The target is a SnoaL-like domain-containing protein from Sphingomonadaceae, and the sequence used may be a single domain of it. The binder is a nanobody of 120 residues.

Target sequence: MTVSGLTDREQIYDLKVRYGRAVDTYDTDLMRSCFTEGATWRYDPIGGEGQLMRGWDEFSIFWAQMQEPMQCTHQFTNFTFDIQGDDAAYSCLLLAQHWPRDADFAGGKVPLFTVGGRYDSRARRTKSGWRIYEHRETTLWECGEAGAIWGQSG

Starting nanobody: QVKLQQSGGGLVQPGGSLRLSCAASESISGRYTVGWYRQAPGNQRELVATINYNGRLNYADSVKGRFTISRDNAKNTVYLQMNNLEPGDTAVYYCNLFLLLGYINFSQYWGQGTQVTVSS

Numbering runs sequentially along each chain rather than following an antibody scheme. The site includes a target helix bearing I61, F62, Q65 and M66, strand residues such as Y43, F113, V115 and E137, a loop carrying Q51 and M53, and W150 near the C-terminus. The starting nanobody meets it mainly through CDR3.

All structures here are predicted, and every change in binding is a computed estimate rather than a measurement. Each step mutates the incumbent, the best design so far, and is ranked against it. Mutations always refer to the nanobody.

## Step 1: Y103N and F106Y

With Y103N and F106Y in CDR3, the design ranks worse. Y103 lies against the target's M66, F113, V115 and W150 and hydrogen-bonds to E137, whereas the shorter asparagine retains only F113 and W150. Y106 keeps much the same neighbours as phenylalanine, although the binder's I104 loses the target's F62. The poorer fit at 103 is the likelier cause.

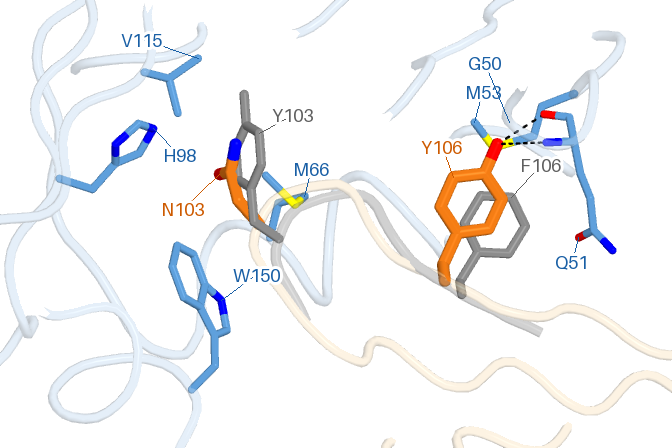
Y103N and F106Y near the target's Q51, M53, M66, V115 and W150, with old side chains gray, new ones orange and target residues blue. Each close-up shows one of several predicted models, with close polar atoms joined by dashes; the description keeps to bonds found in a majority of the models.

## Step 2: Y53H and Y103W

Pairing Y53H in CDR2 with Y103W also ranks worse. Either ring at 53 only grazes the target's Q65. Tryptophan preserves the hydrophobic contacts at 103 but hydrogen-bonds to the target's E142 instead of E137, which suggests that tyrosine's size and hydroxyl placement suit this pocket better.

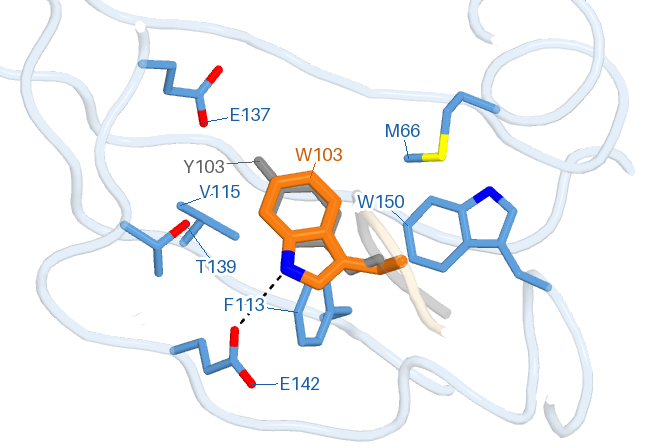
Y103W among the target's M66, F113, V115, E137, E142 and W150.

## Step 3: N105R and Q108W

The CDR3 mutations N105R and Q108W rank far better and are carried forward. Neither original residue has a steady contact. W108 now rests on the target's M53 and E58 and hydrogen-bonds to Q51, while R105 just brushes P45. The broad indole plausibly extends the interface enough to outweigh a lost contact between framework Y37 and the target's I61, but the two mutations are not tested separately.

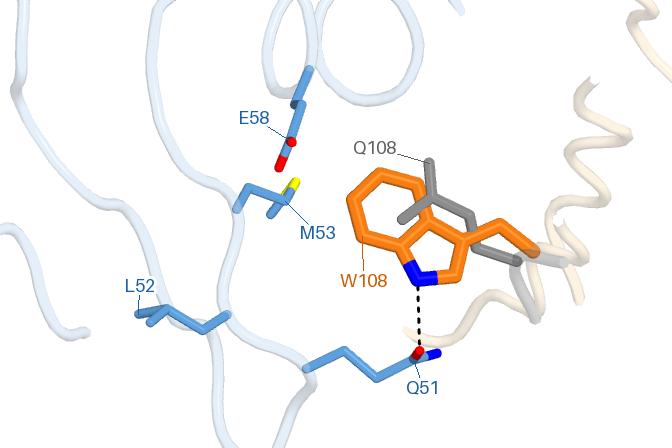
Q108W beside the target's Q51, M53 and E58.

## Step 4: T33A, F98R, Y103R and F106L

Combining T33A in CDR1 with F98R, Y103R and F106L in CDR3 ranks far worse. The variant cannot be placed on the target with confidence, so its contacts are unknown. It removes the hydroxyl through which T33 bonds to the target's Q65, along with three aromatic rings. Putting arginines where F98 and Y103 cover largely hydrophobic surface is probably costly.

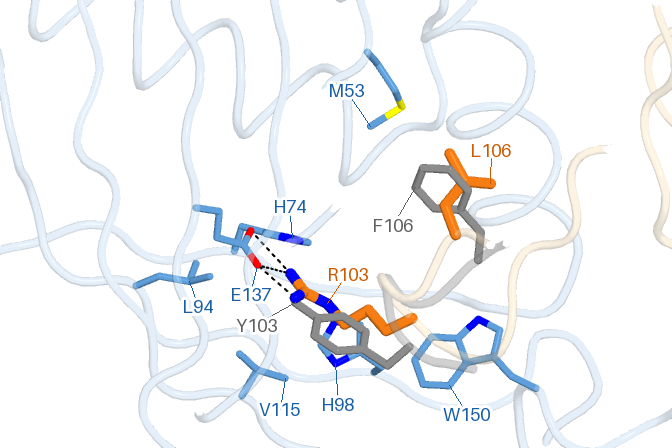
Y103R and F106L with the target's M53, H98, V115, E137 and W150.

## Step 5: R31Q and F106T

R31Q in CDR1 and F106T together rank about the same, and the incumbent stays. R31 has no steady partner in the incumbent, and glutamine merely skims the target's Q152 to G154. Threonine at 106 keeps the target's F62 but gives up M53 and Q51, including a backbone hydrogen bond. New interactions may compensate, among them a salt bridge from framework R45 to the target's E58 and a backbone hydrogen bond between W108 and Q51.

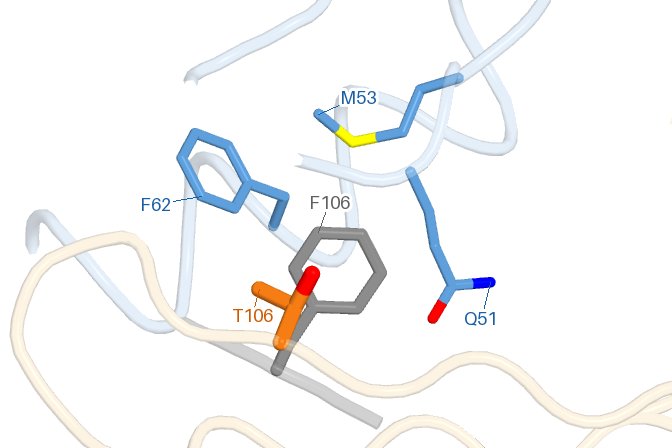
F106T next to the target's Q51, M53 and F62.

## Step 6: Y53F, I104L, R105D and W108Q

A variant carrying Y53F and the CDR3 mutations I104L, R105D and W108Q ranks far worse. The nanobody shifts, and residue 53 moves from the target's Q65 to I149, W150 and G151. Positions 104 and 105 lose the target's P45, framework L47 leaves D57, and glutamine at 108 forfeits the tryptophan's hold on Q51, M53 and E58. Undoing both step 3 substitutions probably accounts for part of the decline.

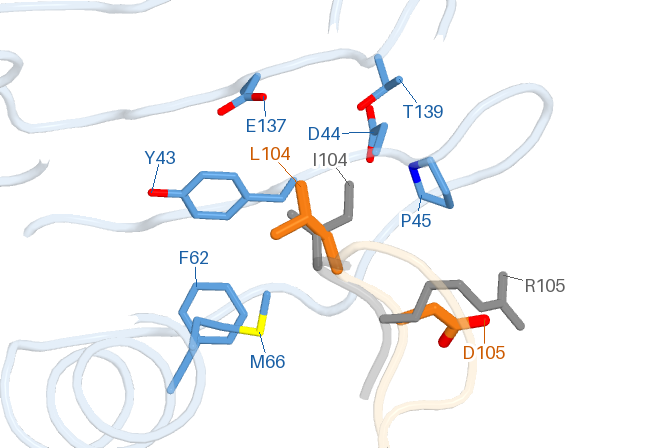
I104L and R105D near the target's Y43, D44, P45 and F62.

## Step 7: L101I, Y103W, F106Y and S107D

Four CDR3 mutations, L101I, Y103W, F106Y and S107D, leave the design ranking far worse. Residue 101 loses its faint contact with the target's C-terminal tail, and 107 still only brushes Q51. W103 keeps the hydrophobic neighbours but lacks the bond to E137. Y106 adds contacts with the target's Y43 and G50, and CDR1 and CDR2 gain hydrogen bonds, so a busier interface need not rank better.

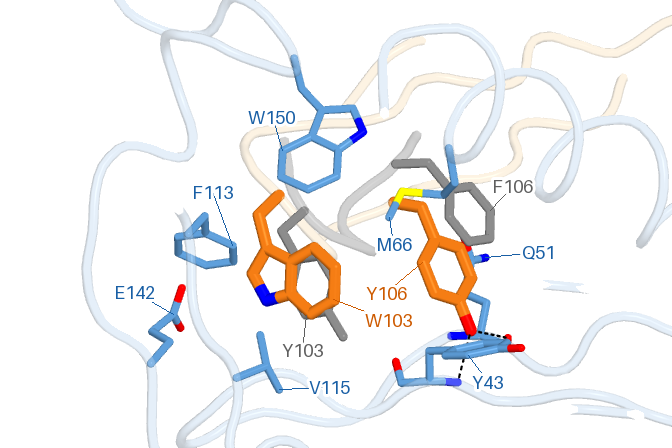
Y103W and F106Y with the target's Y43, Q51, M66, F113, V115 and W150.

## Step 8: G102V and F106H

The ranking is essentially unchanged by G102V and F106H in CDR3, and neither is kept. Valine settles against the target's A146 and W150, where glycine makes only glancing contact, while the binder's L100 trades W150 for F62. Histidine at 106, like threonine earlier, retains only F62. Gains and losses may cancel, and position 106 appears able to do without phenylalanine.

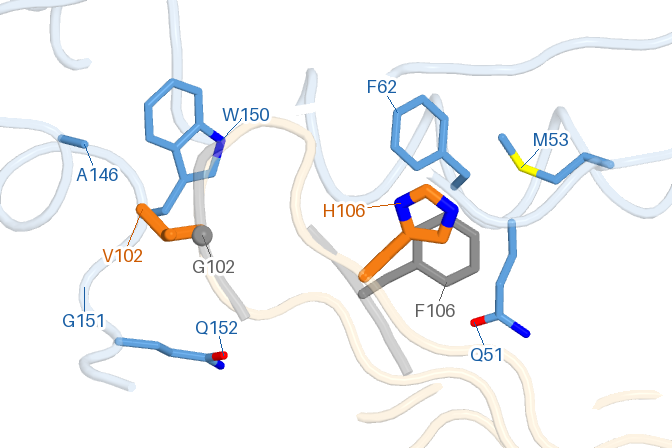
F106H and G102V near the target's Q51, M53, F62, A146 and W150.

## Step 9: F98Y and R105S

F98Y with R105S ranks far worse. Both CDR3 positions keep their partners, the target's I61, F62 and Q65 for 98 and, faintly, P45 for 105. Elsewhere T33 loses the target's I61, L100 loses W150 and I104 loses P45, though Y37 and Y103 gain contacts. An added hydroxyl may fit poorly against the helix, or the arginine may matter more than it appears to.

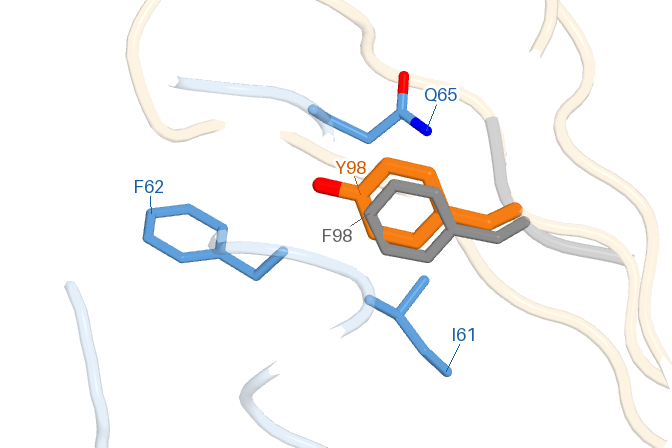
F98Y against the target's I61, F62 and Q65.

## Step 10: Y53H and S107E

Y53H and S107E rank better and enter the incumbent. The contacts do not explain why, since histidine leans on the target's Q65 as tyrosine does, and glutamate, like serine, scarcely reaches Q51. Because Y53H is shared with step 2, that earlier decline now looks more likely to stem from Y103W.

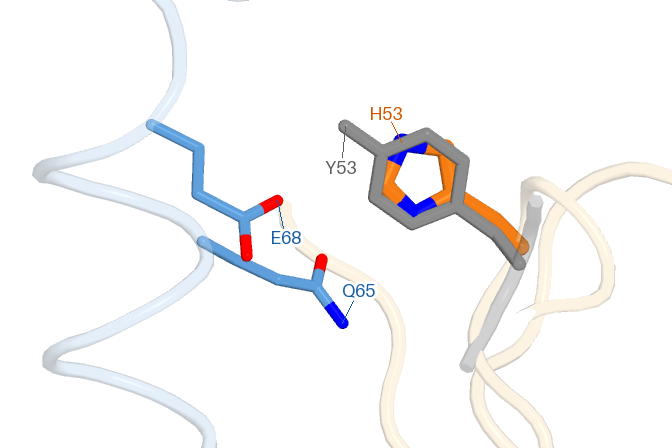
Y53H beside the target's Q65 and E68.

## Step 11: N54R and I104A

The design ranks worse with N54R in CDR2 and I104A in CDR3. Residue 54 has no steady contact in either form. Alanine still meets the target's Y43 and F62 but no longer reaches P45, so reduced hydrophobic packing may contribute in this background.

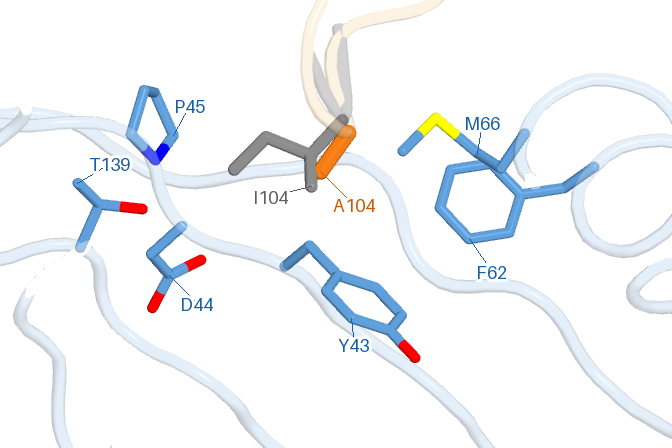
I104A near the target's Y43, P45 and F62.

## Step 12: T33F, F98L, Y103L and R105Y

Introducing T33F, F98L, Y103L and R105Y ranks far worse. In a shifted pose, F33 lies on the target's Q65 and W150 without threonine's hydrogen bond, and L98 hardly reaches I61 and F62. L103 keeps F113 but exchanges M66, V115, W150 and the E137 bond for M70, H98 and I149. Y105 adds G50 to its contact with P45. Framework L47 also leaves the target's D57, suggesting that the grip on the helix has loosened.

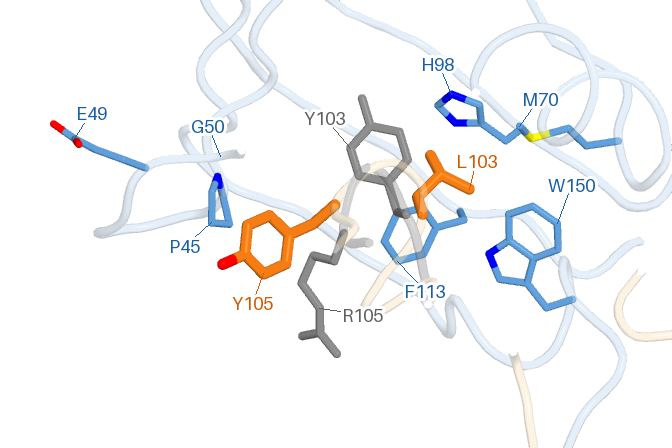
Y103L and R105Y with the target's P45, G50, M70, H98 and F113.

## Step 13: L57T and I104A

L57T in CDR2, together with I104A, ranks far worse. Neither leucine nor threonine at 57 engages the target steadily, and A104 again loses the target's P45 while keeping Y43 and F62. So small a change in contacts does not account for the size of the drop.

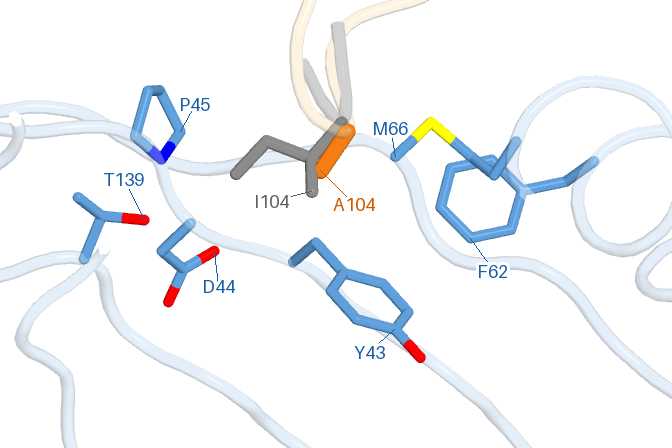
I104A with the target's Y43, D44, P45 and F62.

## Step 14: I104T and E107K

With I104T and E107K, the design ranks far worse. Threonine also falls short of the target's P45, and it puts a polar group beside the rings of Y43 and F62. Lysine at 107 only skims Q51, as glutamate does. Either the added polarity or the charge reversal could be responsible.

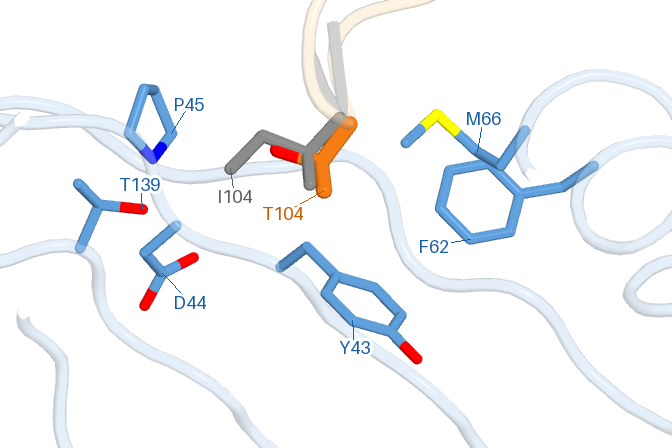
I104T beside the target's Y43, P45 and F62.

## Step 15: N54R, L57T, N58D and I104A

The CDR2 mutations N54R, L57T and N58D, combined with I104A, rank better and form the new incumbent. None of these CDR2 positions has a steady contact before or after, and A104 again keeps only the target's Y43 and F62. R105 loses P45, and W108 loses its bond to Q51. However, the binder's R31 gains the target's P69, Y32 forms a backbone hydrogen bond with Q65, and T50 meets I61.

Closer seating along the helix may offset the smaller residue at 104. N58D is the only mutation absent from steps 11 and 13, but it is never tested alone, so the credit belongs to the combination.

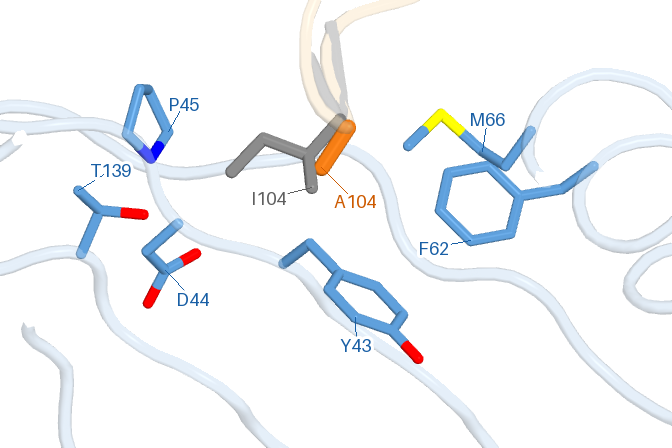
I104A alongside the target's Y43, P45, F62 and M66.

## What the target asks of a binder

The best design carries Y53H, N54R, L57T, N58D, I104A, N105R, S107E and Q108W. It ranks far better than the start, and its predicted interface is confident.

Final nanobody: QVKLQQSGGGLVQPGGSLRLSCAASESISGRYTVGWYRQAPGNQRELVATINHRGRTDYADSVKGRFTISRDNAKNTVYLQMNNLEPGDTAVYYCNLFLLLGYARFEWYWGQGTQVTVSS

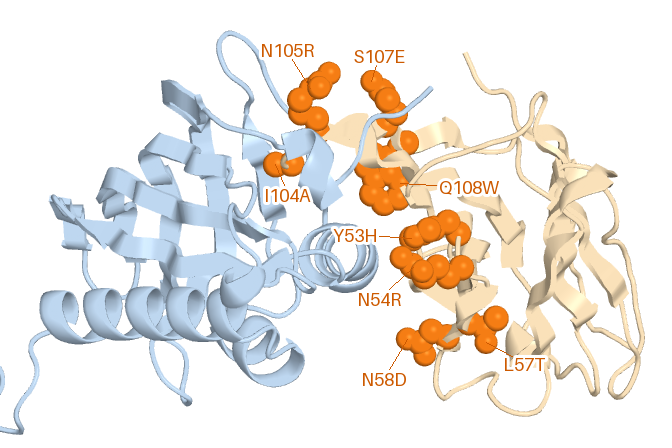
The whole final complex, with the target pale blue, the nanobody pale orange and side chains that differ from the start as orange spheres.

The predictions favor a hydrophobic, largely aromatic CDR3. Tyrosine at 103 fills the pocket of the target's M66, H98, F113, V115 and W150 while bonding to E137. Phenylalanine at 98 covers I61, F62 and Q65, leucine at 100 spans M66 and W150, and tryptophan at 108, introduced with R105, covers M53 and E58. Polar groups line the helix, where the binder's T33, H53 and Y32 backbone bond to the target's Q65 and R31 forms a salt bridge with E68. Framework Y37 and L47 add packing on I61.

Position 106 appears more tolerant, provided it still meets the target's F62, while alanine at 104 ranks better only alongside all three CDR2 mutations of step 15. The predictions argue against replacing T33, F98, Y103, R105 or W108, and against mutations that shift the pose. Every such variant ranks worse, although each carries several mutations, so no single substitution is shown to be the cause.